The starting design is an antibody Fv modelled against the UPF0102 protein GGQ98_001328 from Alphaproteobacteria. Its VH loops lie across a target helix and the nearby strand and loops, while VL meets an adjoining patch.

Target: MKRQAAERHGRRAERIAALWLKLKGYRILGQRIRTPAGEIDIVARRGRLLAFVEVKARNSDLDASAALEPARLRRVTRAANLVLGRYIAGCDGARIDALVISKGRLPRHFEGVVDGDWA

Starting design: VH: QVQLQQSGPRLVRPSQTLSLTCAISGDSVTSKYATWSWIRQSPSRGLEWLGRTIYIGKWHNDYAVSVKSRITVNPDTSRNQFTLQLNSVTPEDTALYYCARGSIGVNKPASINFEYWGQGTLVTVSS VL: QSALTQPASVSGSPGQSITISCTGTSSEFGYGNDVNWYQQHPDKAPKVLLYEVSKRPSGVSSRFSGSKSGNTASLTISGLQAEDQADYHCSSSSNDRGRVFGGGTKLTVL

Computed backbone of the complex, before any changes:
Amino acid sequence: MKRQAAERHGRRAERIAALWLKLKGYRILGQRIRTPAGEIDIVARRGRLLAFVEVKARNSDLDASAALEPARLRRVTRAANLVLGRYIAGCDGARIDALVISKGRLPRHFEGVVDGDWA
Amino acid sequence: QVQLQQSGPRLVRPSQTLSLTCAISGDSVTSKYATWSWIRQSPSRGLEWLGRTIYIGKWHNDYAVSVKSRITVNPDTSRNQFTLQLNSVTPEDTALYYCARGSIGVNKPASINFEYWGQGTLVTVSS
Amino acid sequence: QSALTQPASVSGSPGQSITISCTGTSSEFGYGNDVNWYQQHPDKAPKVLLYEVSKRPSGVSSRFSGSKSGNTASLTISGLQAEDQADYHCSSSSNDRGRVFGGGTKLTVL
Repeated sequence: MKRQAAERHGRRAERIAALWLKLKGYRILGQRIRTPAGEIDIVARRGRLLAFVEVKARNSDLDASAALEPARLRRVTRAANLVLGRYIAGCDGARIDALVISKGRLPRHFEGVVDGDWA
Repeated sequence: QVQLQQSGPRLVRPSQTLSLTCAISGDSVTSKYATWSWIRQSPSRGLEWLGRTIYIGKWHNDYAVSVKSRITVNPDTSRNQFTLQLNSVTPEDTALYYCARGSIGVNKPASINFEYWGQGTLVTVSS
Repeated sequence: QSALTQPASVSGSPGQSITISCTGTSSEFGYGNDVNWYQQHPDKAPKVLLYEVSKRPSGVSSRFSGSKSGNTASLTISGLQAEDQADYHCSSSSNDRGRVFGGGTKLTVL
């Protein structure tokens, strides 16, 4: 019951995030990409820039600081590293982003939230 | 210190294939996130990026639209080098050719796209 | 063809400051683009001077600074010196063309 509701809430946030990225000029290359290190919420590009986007659903602006949770960003970074070769063709750069979806507010997009130590 | 040493012919006839080699020391052609590019320079067009290769589990190539139908960039891991092949050349391909090493940027859209350059090879395409 | 427009030449006297512009379109500057600047002395390969618009690699003097506003990036050289006499090239990503360069600017130090 609560697990299904939380999963449905997360899926709605990811749909909103993908739409917001499209409005900003991104092309969505994949969503919910599974890897041995975990799932990447959105893979997108704008021009020649590749972005691996972690989506967070929050109820208030106070939750926006949680977009920097180290353990979650480390997981996304490892996952991105595993699939980088799949998506890097035609791109000159890659980054890890966070996109926070808050009730009653416009999405907040934090670009480049992880340093480039991808080894 | 990364160094790039170029070699290849300086005169090529129209319709032939231009082939240049870039030998790498101080790094590996399979180095993670390194890009290996060819760039040319002429008085009329200035600097012009032609293409690159990168190794991430396998080789990934990216070529400029202007030469895409004629260009191949080939890595050679056993000799630690990469080559340019440009088919069907015309006199408009006369230029100073450079190889270069760069990197793909992560976190913040930043990379030093051409940090290390070869010495340059002036190639003349003429009958 | 060059997607970025630079002045063909600029000049200045020792000790002065000069600025070299690099103008593109939203294809180059509208999408989180990075801008590199290269210095090229006669008969030498280009050398990276700035990356990410304004960042200097190790060994590059703080006299070189960069900025970007709208579709124009700028390289500023303060305290001009004779050895600054060279060609200067800007570079950026372009959506459909890969890495592109400006036409280059010849700097003359009077």

Numbering is sequential along each chain, and residues not assigned to VH or VL are the target's. VH Ile56 and VH His60 rest on the helix around Gly85, and VH Ile104 covers Ile88, Asp92 and Gly93. VH Gly105 pairs backbones with Ala94, VH Val106 meets Trp118, and VH Asp62 forms a salt bridge with Arg48. All structures and changes in binding here are computed, not measured.

The first variant changes VH isoleucine 56 to tryptophan in CDR-H2, where the isoleucine touches Leu84 and Gly85. This replacement should make predicted binding no different. Tryptophan keeps Leu84 and reaches Ala94 and Ala119 but leaves Gly85, probably an even trade. The start remains the working design.

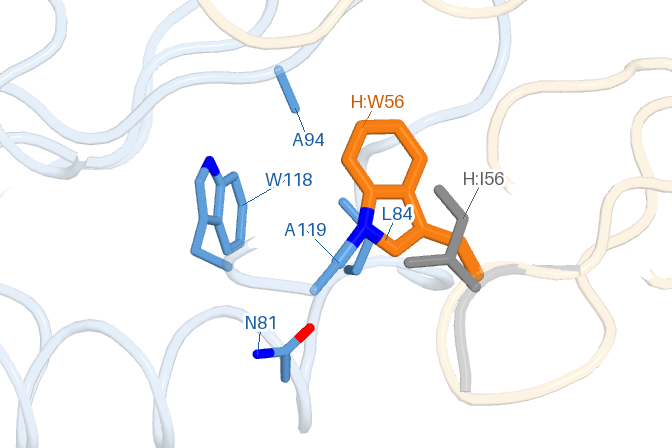
VH isoleucine 56 (gray) to tryptophan (orange), with target residues including Leu84, Ala94 and Ala119 in blue. The close-ups each come from a single predicted structure, whose polar contacts are dashed; a bond that most other predictions lack is treated as absent in the text.

VH asparagine 107 to tyrosine alters a CDR-H3 residue lying against Val114 and Asp115. According to the prediction, this variant binds about as well as the working design. The pose shifts and tyrosine meets Thr77 and Trp118 instead, apparently relocating contact without improving it.

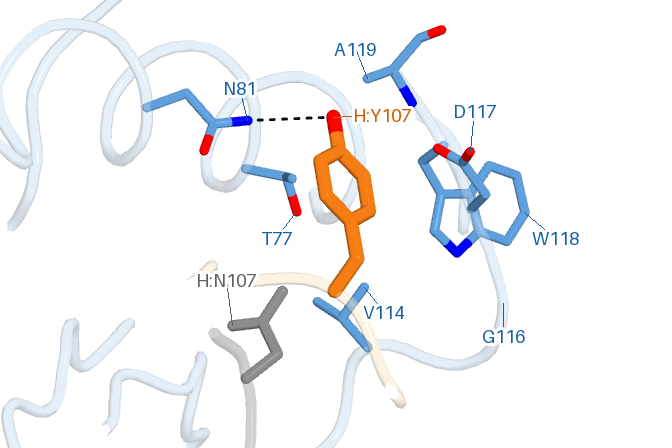
VH asparagine 107 to tyrosine, with target Thr77, Val114 and Trp118.

Also in CDR-H3, VH serine 111 to tyrosine enlarges a side chain that only grazes Asp92. The computed effect on binding is neutral. The ring rests against Asp92, but a carboxylate probably offers an aromatic surface little reward.

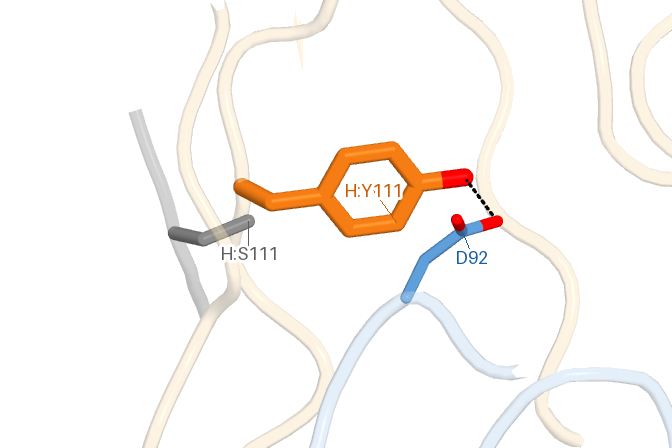
VH serine 111 to tyrosine, beside target Asp92.

Consider VL serine 93 to aspartate in CDR-L3, where serine hydrogen-bonds to Asp92. It tends to leave modelled binding alone. The aspartate forms a salt bridge with Arg48 while VH Asp62 loses its own, so the two may cancel.

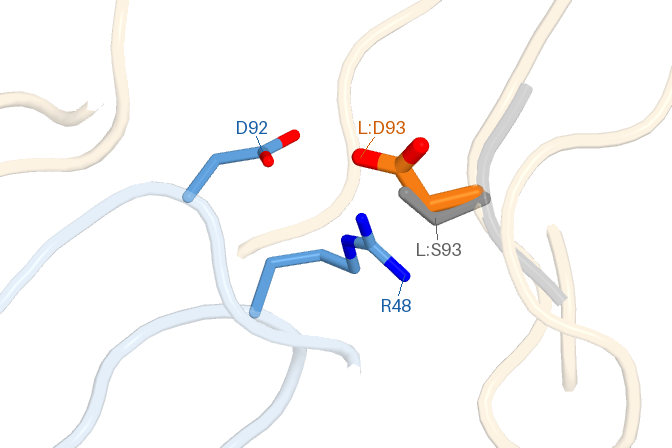
VL serine 93 to aspartate, with target Arg48 and Asp92.

VH proline 109 to glutamine replaces a CDR-H3 residue in faint contact with Leu49 and Arg95. In predicted binding, it is an improvement over the working design. Glutamine merely brushes Gly116 and Asp117, but VH Lys108 gains a salt bridge with Asp115 and VL Ser93 a hydrogen bond to Arg48. Removing proline's backbone constraint may let the loop settle better. The replacement is carried forward.

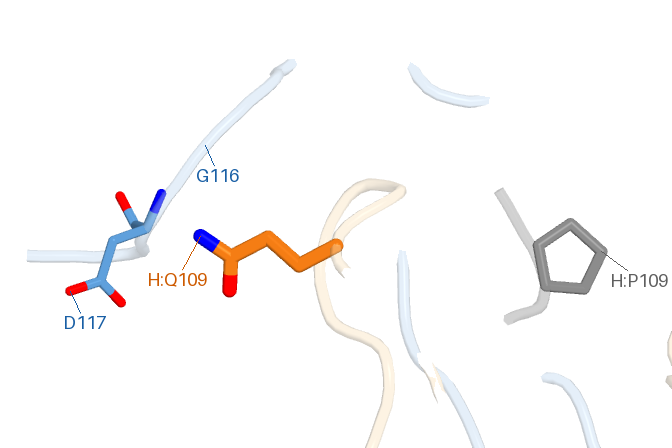
VH proline 109 to glutamine, with target Gly116 and Asp117.

Next door, VH lysine 108 to arginine changes the residue that now pairs with Asp115 and hydrogen-bonds to the Gly112 backbone. When introduced, it has no appreciable effect on computed binding. Arginine gives up both interactions and only skims Arg95; the contacts do not explain why this costs so little. Lysine stays.

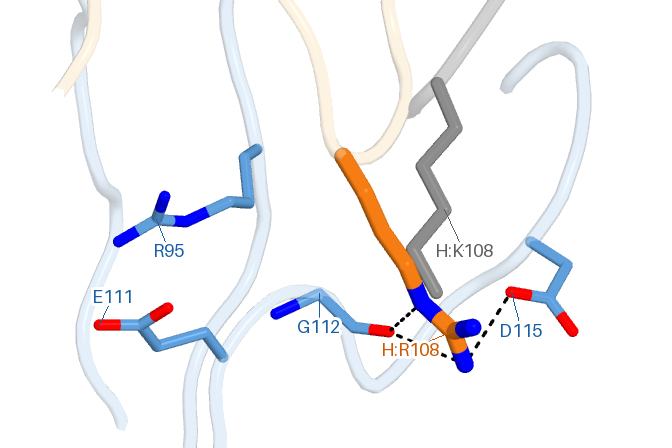
VH lysine 108 to arginine, with target Arg95, Gly112 and Asp115.

VH serine 111 to histidine revisits a serine that, in the working design, hydrogen-bonds to the Asp92 backbone. Adding it is expected to make binding no different. Histidine leans on Asp92 without that bond, and its larger surface may offset the loss.

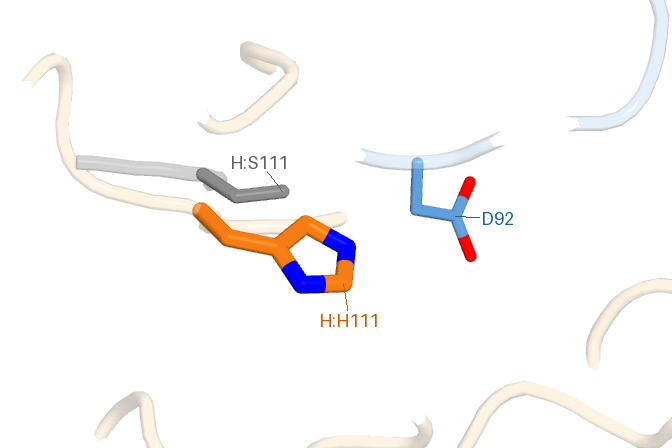
VH serine 111 to histidine, beside target Asp92.

In CDR-L3, VL asparagine 95 to leucine replaces a side chain that scarcely reaches Gly47. The prediction has this variant binding much like the working design. Leucine sits more fully against Gly47, but VH Ser111 and VL Asn33 lose hydrogen bonds to the target backbone, perhaps erasing any gain.

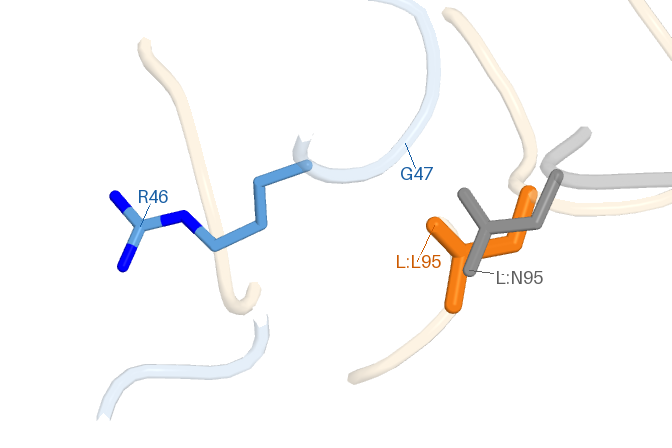
VL asparagine 95 to leucine, with target Arg46 and Gly47.

VH isoleucine 56 to threonine puts a smaller, polar residue where isoleucine meets Leu84 and Gly85. Judged against the working design, the effect on predicted binding is neutral. Threonine retains only Gly85. Since tryptophan is also tolerated, this position seems undemanding about size.

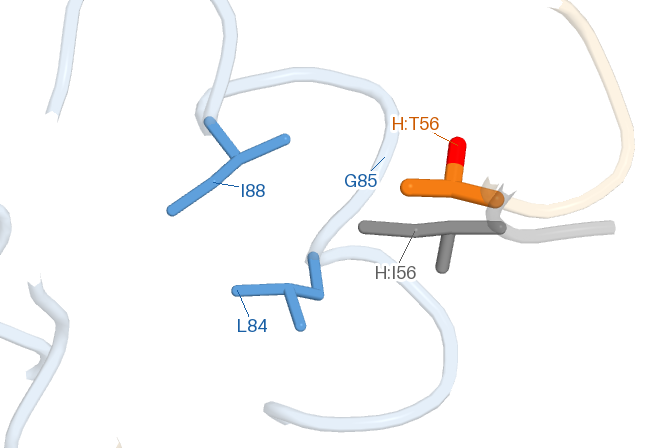
VH isoleucine 56 to threonine, with target Leu84, Gly85 and Ile88.

Take VL asparagine 95 to histidine, again at the marginal contact with Gly47. Modelled binding stays about the same. Histidine hydrogen-bonds to the Gly47 backbone, but VH Arg52, VH Asp62 and VH Ser111 lose bonds to the target backbone, plausibly balancing it. Asparagine stays.

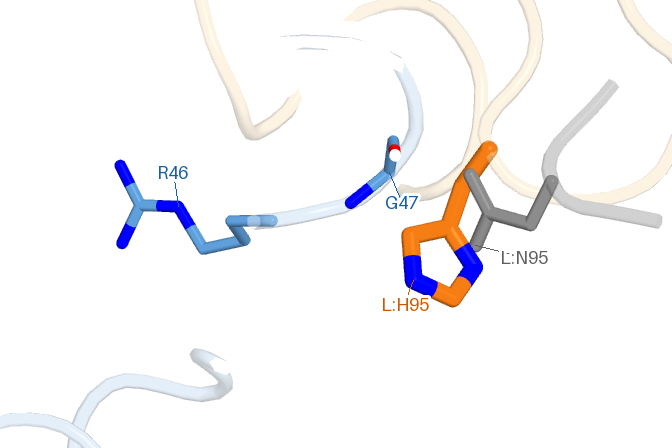
VL asparagine 95 to histidine, with target Arg46 and Gly47.

VH isoleucine 54 to phenylalanine changes a CDR-H2 residue just within reach of Ile88. For computed binding, this is a step forward. The ring lies against Ile88, as VH His60 now does too. Better burial of that hydrophobic side chain likely outweighs the hydrogen bonds lost elsewhere. Phenylalanine joins the working design.

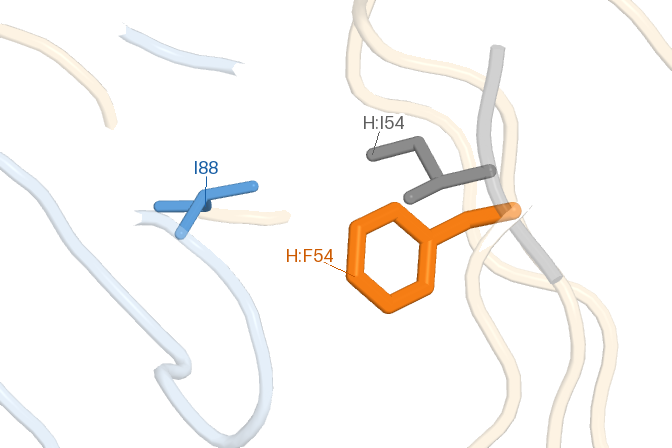
VH isoleucine 54 to phenylalanine, beside target Ile88.

VL aspartate 34 to tryptophan alters a CDR-L1 residue with no consistent target contact. Introduced into this binder, it improves predicted binding. The indole spans Arg48, Leu49, Asp92 and Gly93, while Arg48 gains a salt bridge with VH Asp62 and a hydrogen bond with VL Ser93. Although VL Tyr31 loses Arg95 and Glu111, filling unused space probably helps, as may removing a negative charge near Asp92. The tryptophan is kept.

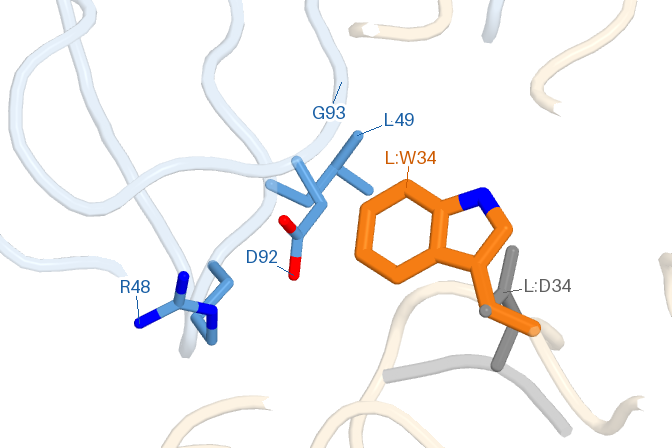
VL aspartate 34 to tryptophan, with target Arg48, Leu49, Asp92 and Gly93.

VH isoleucine 104 to histidine replaces the CDR-H3 side chain resting on Ile88 and Asp92. Adding it is expected to make binding weaker. Histidine keeps both contacts and even hydrogen-bonds to the backbones of Cys91 and Asp92. Those bonds may not repay the cost of stripping water from a polar ring beside Ile88. Isoleucine stays.

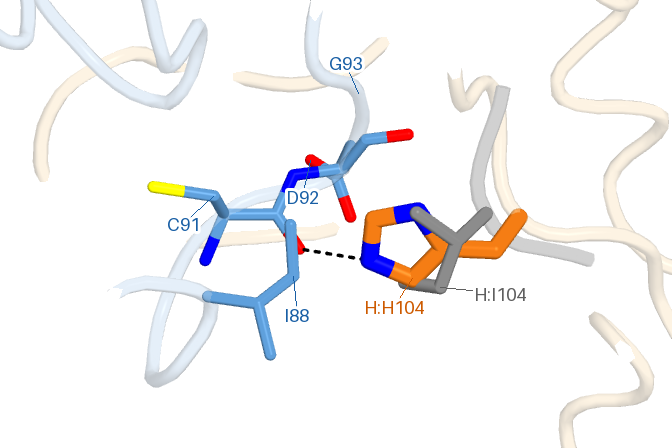
VH isoleucine 104 to histidine, with target Ile88, Cys91 and Asp92.

VH lysine 108 to arginine returns in the updated working design, where lysine touches Gly112 and forms a salt bridge with Asp115. According to the prediction, the variant binds no differently. This time arginine preserves the bridge and hydrogen-bonds to the Gly112 backbone, suggesting that either basic residue serves. Lysine is retained.

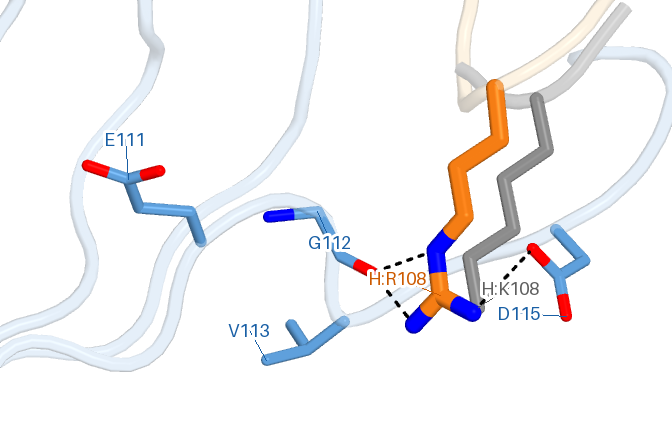
VH lysine 108 to arginine, with target Gly112 and Asp115.

The best design overall combines VH proline 109 to glutamine, VH isoleucine 54 to phenylalanine and VL aspartate 34 to tryptophan. It is predicted to bind far better than the start, with a confidently modelled interface.

Final design: VH: QVQLQQSGPRLVRPSQTLSLTCAISGDSVTSKYATWSWIRQSPSRGLEWLGRTFYIGKWHNDYAVSVKSRITVNPDTSRNQFTLQLNSVTPEDTALYYCARGSIGVNKQASINFEYWGQGTLVTVSS VL: QSALTQPASVSGSPGQSITISCTGTSSEFGYGNWVNWYQQHPDKAPKVLLYEVSKRPSGVSSRFSGSKSGNTASLTISGLQAEDQADYHCSSSSNDRGRVFGGGTKLTVL

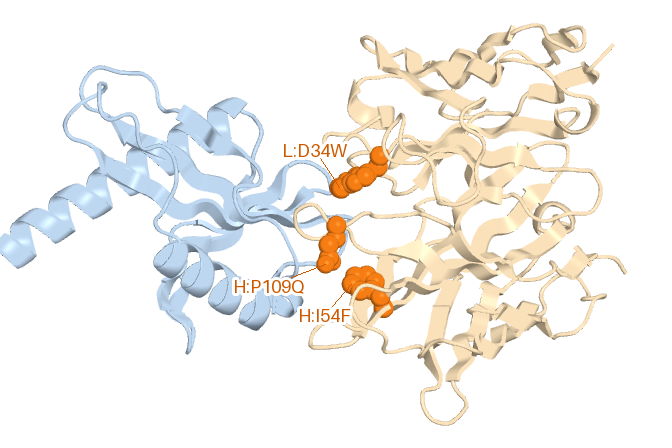
The final complex, with the target pale blue, the binder pale orange and side chains that differ from the start as orange spheres.

For this target, the predictions favor hydrophobic cover over Ile88, supplied by phenylalanine at VH 54 and isoleucine at VH 104, and a large aromatic at VL 34 across Arg48, Leu49, Asp92 and Gly93. They also favor glutamine over proline at VH 109, in a loop where VH Gly105 and VH Asn107 bond backbone to backbone with Ala94 and VH Val106 meets Trp118. Complementary charges complete the modelled interface: VH Arg52 with Asp92, VH Asp62 with Arg48, and VH Lys108 with Asp115, though that last bridge appears dispensable. The replacements tried at VH 56, 107 and 111 and VL 93 and 95 bring no predicted gain. Histidine at VH 104 is best avoided, even though it adds hydrogen bonds.